The target is small ribosomal subunit protein uS8.

Target sequence: MLNDPLADALSIIKNAEIRGIHKCIIRPSSKLIGGVLTLLKEKGYLGNFEFVEDGKAGIYQVELLGSINNCGVIKPRYPIKLKEMDKWEARYLPARDFGLLILTTTDGIIAHDEARKKGIGGKLLAYVY

Starting minibinder sequence: DVEELEESYLKRYDFLRKKFIKELKKKGGEGLSEAELEEKARERLKYFIEHMIKKIEEAKAAQ

The two are predicted to dock like this:
Amino acid sequence: MLNDPLADALSIIKNAEIRGIHKCIIRPSSKLIGGVLTLLKEKGYLGNFEFVEDGKAGIYQVELLGSINNCGVIKPRYPIKLKEMDKWEARYLPARDFGLLILTTTDGIIAHDEARKKGIGGKLLAYVY
Amino acid sequence: DVEELEESYLKRYDFLRKKFIKELKKKGGEGLSEAELEEKARERLKYFIEHMIKKIEEAKAAQ
Repeated sequence: MLNDPLADALSIIKNAEIRGIHKCIIRPSSKLIGGVLTLLKEKGYLGNFEFVEDGKAGIYQVELLGSINNCGVIKPRYPIKLKEMDKWEARYLPARDFGLLILTTTDGIIAHDEARKKGIGGKLLAYVY
Repeated sequence: DVEELEESYLKRYDFLRKKFIKELKKKGGEGLSEAELEEKARERLKYFIEHMIKKIEEAKAAQ
């Protein structure tokens, strides 16, 4: 059975945040994981992160802020319509307008609030709060 | 926009602070004063506080 690298990455981040650790390493890197990390940095859930060559797929060194209460992947990657967004938000996030649903869309990896602004749906990837 | 940013960060900080204090009390921290609990929460969240202040100041400078 193959592990999900995104699930592994978010688990590492979650566990590091619980322990109050300021930095963690995500291995391996990928476009998907990089996109998720970029979004989390933009939303203030993570600090800076840096790609580092390791002779393989590379790694990310990630600065943690202590600002994540919980995070995880959503499986399966449910296709969702814009009208369904409130349902999914209520299911995975602790309060209205608190936290992120992360989606893969035709416009890339974006948060549910940006998906609403663009008027597009996508597939659910993860939640962070 | 600065006001919205401030409100968003303060809401997240308040949520994290309350959660951490609640967890401290569950782990045998009930012998600590409220001041001691708040100090432990502030230390635990020092990087978030630093980030929050930096982002708010950057937003104010951009006005």

All structures and binding changes described here were predicted by a computational model rather than measured.

## Mutant 1: L16N

Predicted binding improved after L16N. On the binder's first helix, Leu16 had rested against target Ser67 and Asn69. The similarly sized asparagine stayed against Ser67 and added hydrogen bonds to its backbone and to Asn69, suggesting that an amide suited this polar patch better. This mutant became the baseline.

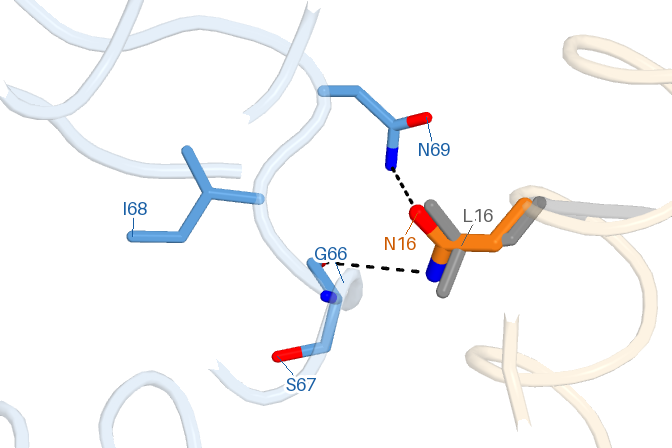
L16N beside target Ser67 and Asn69, with the old side chain gray, the new one orange and target residues blue. These views use one predicted model apiece and draw its polar contacts as dashes; only those that persist from model to model count as bonds in the text.

## Mutant 2: F15Y

With F15Y in place, the binder was predicted to bind about as well as the baseline. Phe15, on the first helix, had touched target Asn69, Pro94 and Phe98. Tyrosine lost Pro94 and found no partner for its hydroxyl, while binder Lys19 lost its hydrogen bond to the target's Asn69 backbone. The shared ring probably did most of the work, and Phe15 stayed.

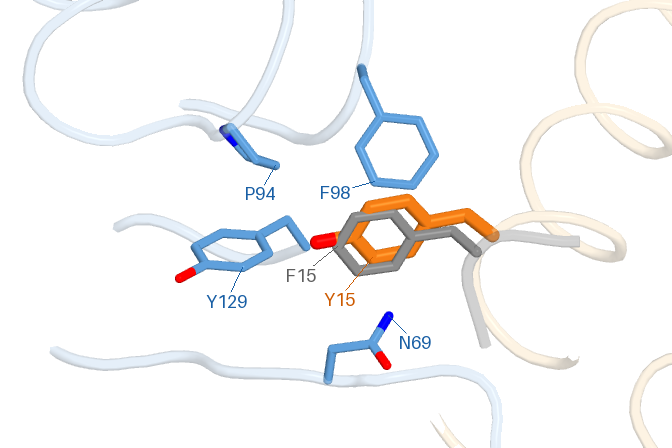
F15Y among target Asn69, Pro94, Phe98 and Tyr129.

## Mutant 3: R44T/F48I

The R44T/F48I mutant was a far weaker predicted binder and was dropped. On the second helix, Arg44 had hydrogen-bonded to the backbone of target Glu17, while Phe48 lay against target Leu65 and Ser67. The mutant could not be placed reliably. Shorter, beta-branched residues may have lost reach or destabilized the helix, but neither swap was tested alone.

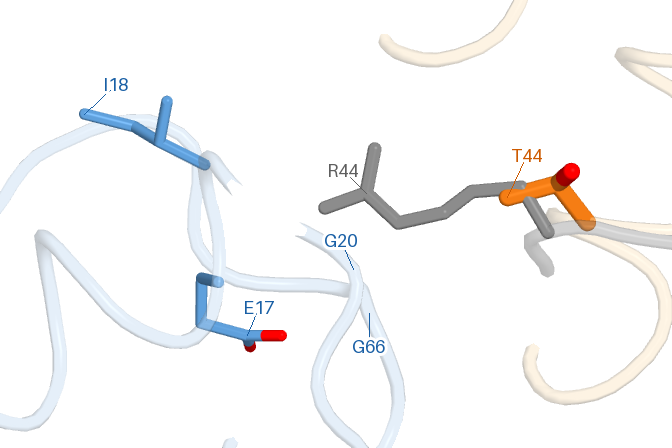
R44T, overlaid on the earlier pose, near target Glu17, Gly20 and Gly66.

## Mutant 4: K11L/R12F

The prediction was that K11L/R12F greatly weakened binding. On the first helix, Lys11 had hydrogen-bonded to the target backbone at Arg96, and Arg12 at Lys43 and Gly44. Neither replacement side chain could donate such bonds, though without a dependable pose, lost polarity could not be separated from poor fit. The baseline stood.

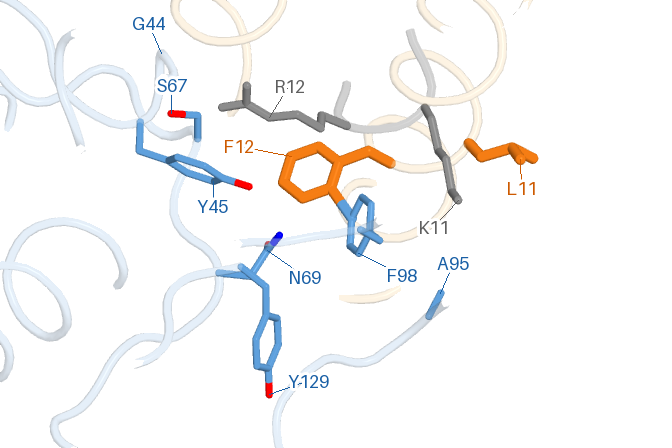
K11L/R12F near target Gly44, Tyr45 and Phe98.

## Mutant 5: N16L/H51L

The expected effect of N16L/H51L was weaker binding. It removed the Asn16 amide and replaced second-helix His51, which had touched target Gly44 and Leu65. The mutant's placement was uncertain. Undoing the earlier gain at position 16 could explain the decline, leaving the role of H51L unknown. Neither swap was kept.

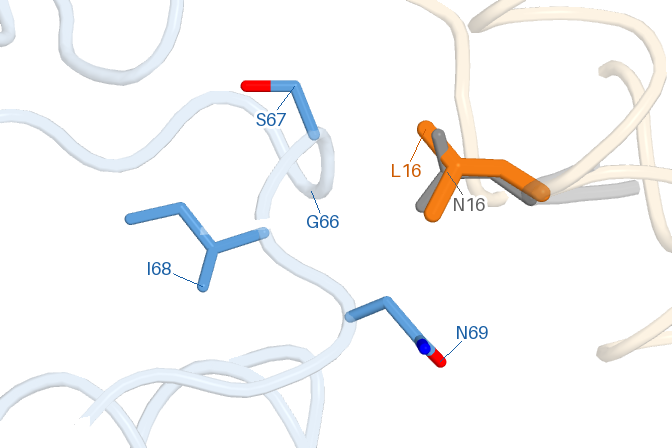
N16L beside target Gly66, Ser67, Ile68 and Asn69.

## Mutant 6: R12W/F15L

Modelled binding deteriorated sharply after R12W/F15L, and the pair was discarded. Binder Arg12 and Phe15 had both leaned on target Phe98. No convincing arrangement emerged for the mutant, so crowding by tryptophan and poorer coverage by leucine were only possible explanations.

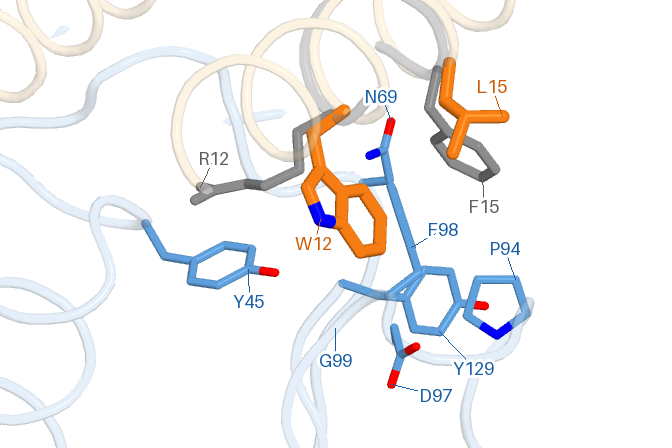
R12W/F15L, overlaid on the earlier pose, near target Tyr45, Pro94 and Phe98.

## Mutant 7: S8Y/L45H

With S8Y/L45H in place, the binder was predicted to bind far better. First-helix Ser8 had made no lasting contact, whereas the longer tyrosine hydrogen-bonded to the backbone of target Lys43. On the second helix, His45 only grazed target Gly66, where leucine had packed.

Binder Tyr9 also gained contact with target Gly44, and binder Arg12 bonded to target Ser67, while binder Asn16, Lys19 and Arg44 gave up contacts. Tyrosine's reach was a plausible cause of the gain, but it was not isolated. Both swaps entered the baseline.

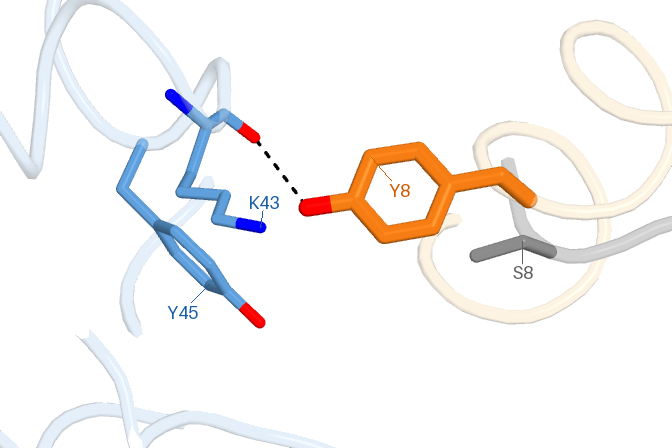
S8Y beside target Lys43 and Tyr45.

## Mutant 8: K11R

The K11R mutant was about level with the baseline in predicted binding. In that baseline, binder Lys11 bonded to the backbone of target Asp97 and touched Phe98. Arginine did the same and also reached the target's Arg96 backbone. The added bond brought no evident benefit, so lysine stayed.

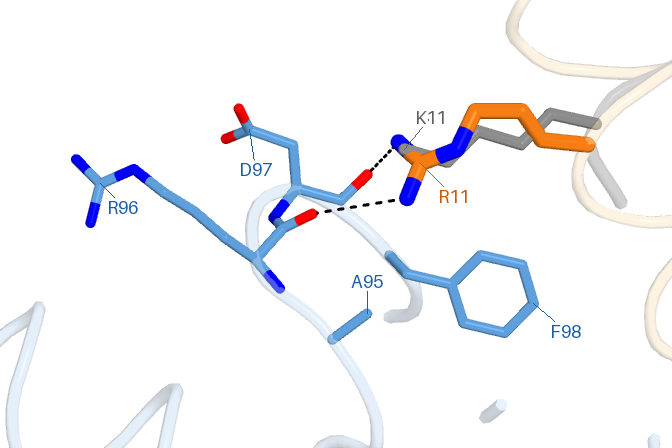
K11R beside target Arg96, Asp97 and Phe98.

## Mutant 9: K19A/H51Y

The model suggested that K19A/H51Y weakened binding. Alanine at first-helix position 19 largely withdrew from target Asn69. Tyr51 kept histidine's contact with target Leu65, touched Gly44 and bonded to the Lys41 backbone. However, binder Tyr9 lost target Gly44 and binder Arg12 lost target Ser67, so the larger ring may have disturbed its neighbors. The pair was not adopted.

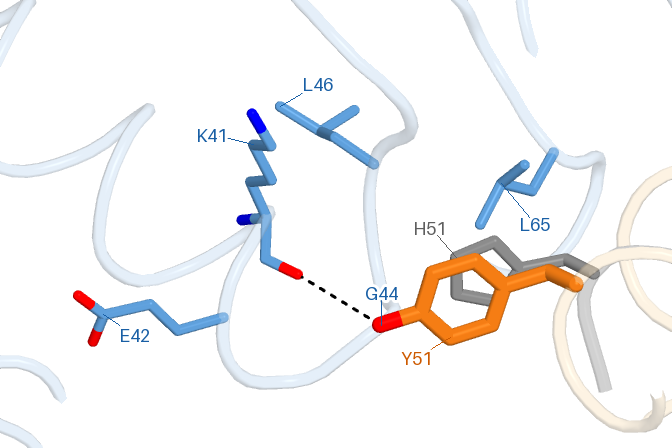
H51Y near target Lys41, Gly44 and Leu65.

## Mutant 10: K11R/R12M

The computed effect of K11R/R12M was neither stronger nor weaker binding. Arg11 again reached target Arg96. Met12 kept only the packing against target Tyr45, giving up arginine's hydrogen bonds and its contact with Phe98. A flexible, unbranched chain apparently sufficed here, at least alongside Arg11. The baseline was unchanged.

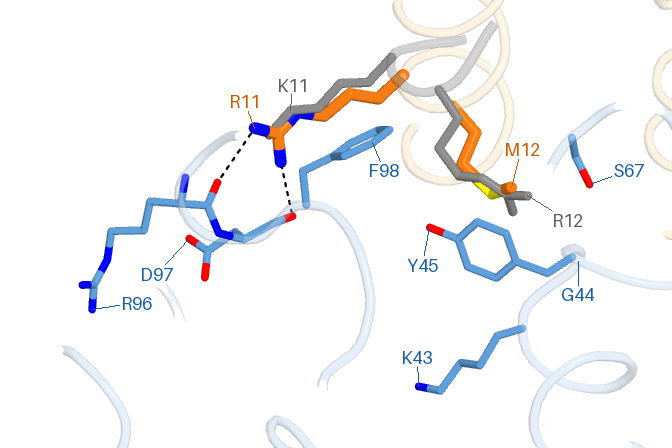
K11R/R12M near target Tyr45, Arg96, Asp97 and Phe98.

## Mutant 11: R12W

Predicted binding fell steeply after R12W alone. Binder Arg12 had fitted against target Tyr45 and Phe98 while bonding to Lys43, Gly44 and Ser67, but the mutant had no trustworthy pose. Since methionine had been tolerated without those bonds, tryptophan's rigid bulk seemed the likelier problem. Arginine was retained.

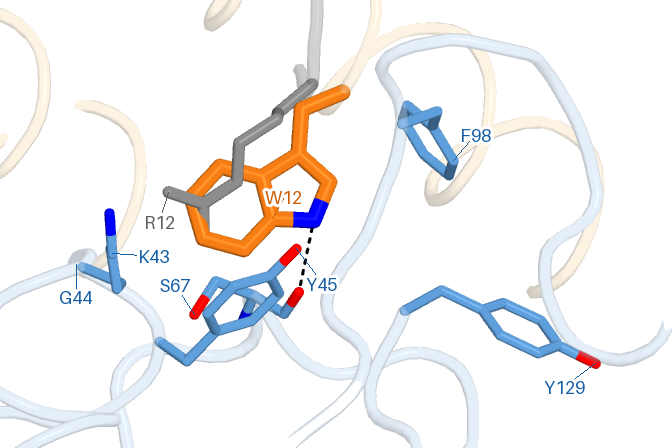
R12W among target Lys43, Gly44, Tyr45 and Phe98.

## Mutant 12: Y47N

With Y47N in place, the binder was expected to bind much as before. Second-helix Tyr47 had lain against target His22 and Leu65. Asparagine still touched Leu65 and hydrogen-bonded to His22, perhaps an even trade for the ring's packing. Tyr47 stayed.

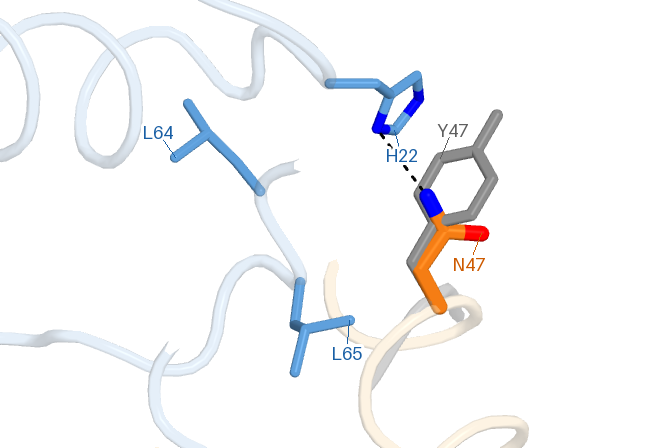
Y47N beside target His22, Leu64 and Leu65.

## Mutant 13: K11R/K19A

The K11R/K19A mutant was a stronger predicted binder and became the baseline. Arg11 added its bond to the target's Arg96 backbone, and Ala19 scarcely reached target Asn69, where lysine had packed. Binder Phe15 gained target Tyr129, while binder Arg12 lost its bond to target Ser67 and binder Phe48 its packing against target Leu65.

K11R alone had been neutral, so trimming Lys19 appeared to help in its company, though the contacts did not clearly show why. This also cast suspicion on H51Y in mutant 9.

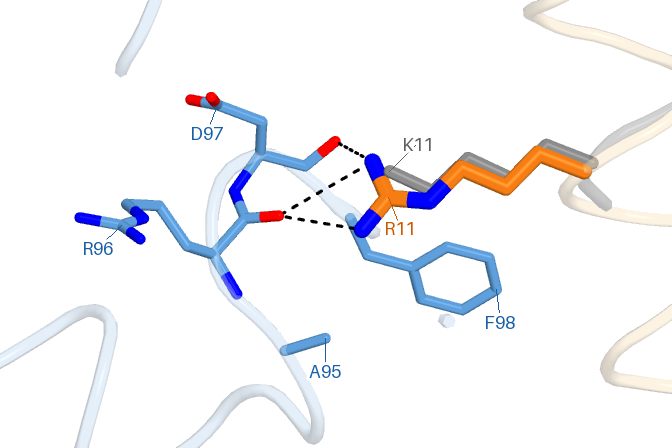
K11R near target Ala95, Arg96, Asp97 and Phe98.

## Mutant 14: Y8V/R12Y

The prediction was that Y8V/R12Y severely weakened binding. Both original side chains had bonded to the backbone of target Lys43, and the mutant could not be positioned with confidence. Valine lacked tyrosine's reach, and another ring at position 12 may have fitted poorly, but their shares of the loss were unknown. Both were dropped.

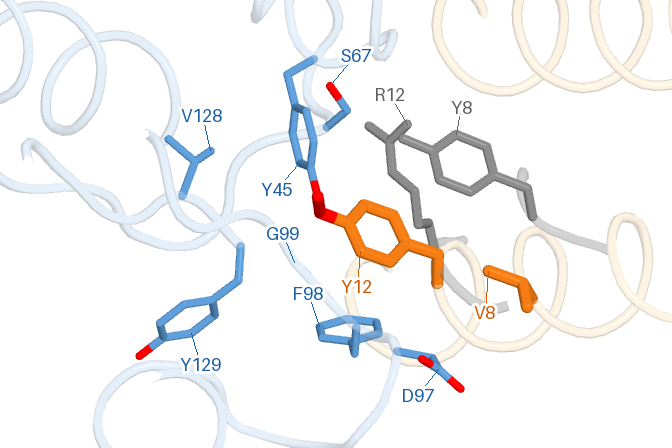
Y8V/R12Y near target Tyr45, Ser67, Phe98 and Tyr129.

## Mutant 15: A19V/H45L

The expected effect of A19V/H45L was weaker binding. Val19 restored packing against target Asn69, and Leu45, like histidine, only brushed target Gly66. Binder Arg12 and Asn16 even regained contacts with target Ser67, so the contacts did not explain the decline. Ala19 and His45 stayed.

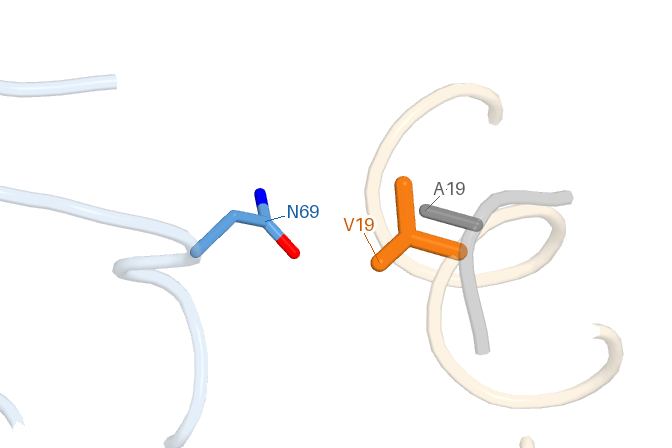
A19V beside target Asn69.

## Mutant 16: H51Q

Modelled binding deteriorated after H51Q. Glutamine touched target Leu65 as histidine had, and binder Phe48 regained its packing there. The compact ring may have fitted better than a flexible amide, although the contacts offered no explanation. His51 was retained.

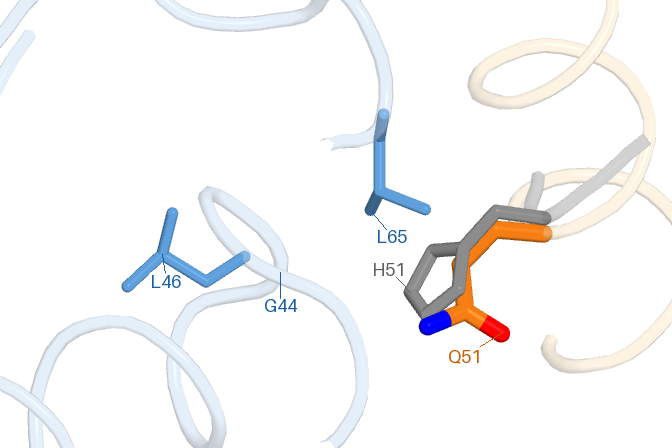
H51Q near target Gly44, Leu46 and Leu65.

## The resulting design

The best design was mutant 13, carrying S8Y/K11R/L16N/K19A/L45H. It had a confidently modelled interface and was predicted to bind far better than the start.

Final sequence: DVEELEEYYLRRYDFNRKAFIKELKKKGGEGLSEAELEEKARERHKYFIEHMIKKIEEAKAAQ

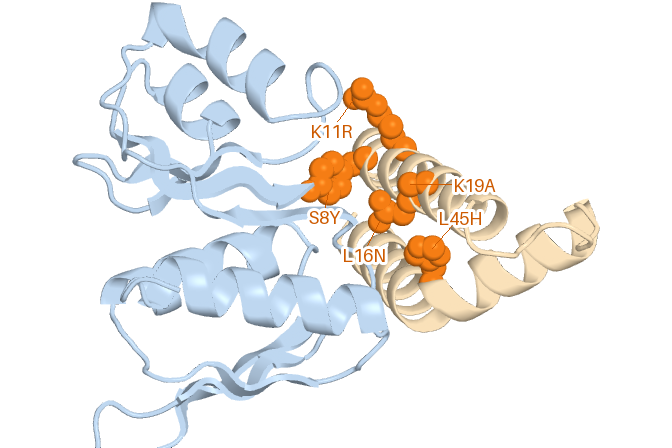
The final complex, with the target pale blue, the binder pale orange and side chains changed from the start as orange spheres.

## What the target wants

The predictions favored hydrogen bonds to the target's exposed backbone, supported by aromatic packing. On the binder's first helix, that meant a long donor at position 8 (tyrosine, reaching target Lys43), arginines at 11 and 12 (reaching target Arg96/Asp97 and Lys43/Gly44), and a small amide at 16 beside target Ser67. An aromatic ring at 15 covered target Phe98. Alanine was favored at 19 alongside Arg11, and the benefit of Tyr8 was seen only together with His45.

On the second helix, binder Arg44 bonded to the target backbone at Glu17 and Gly66, while binder Tyr47, Phe48 and His51 gathered around target Leu65. Position 47 tolerated asparagine, but every mutant replacing His51 had weaker predicted binding, as did the joint replacement of Arg44 and Phe48.

Above all, the predictions argued against aromatic residues at binder position 12. Every mutant carrying one fared far worse, including tryptophan alone, and the site appeared to need a long, flexible chain such as arginine or, with Arg11 present, methionine.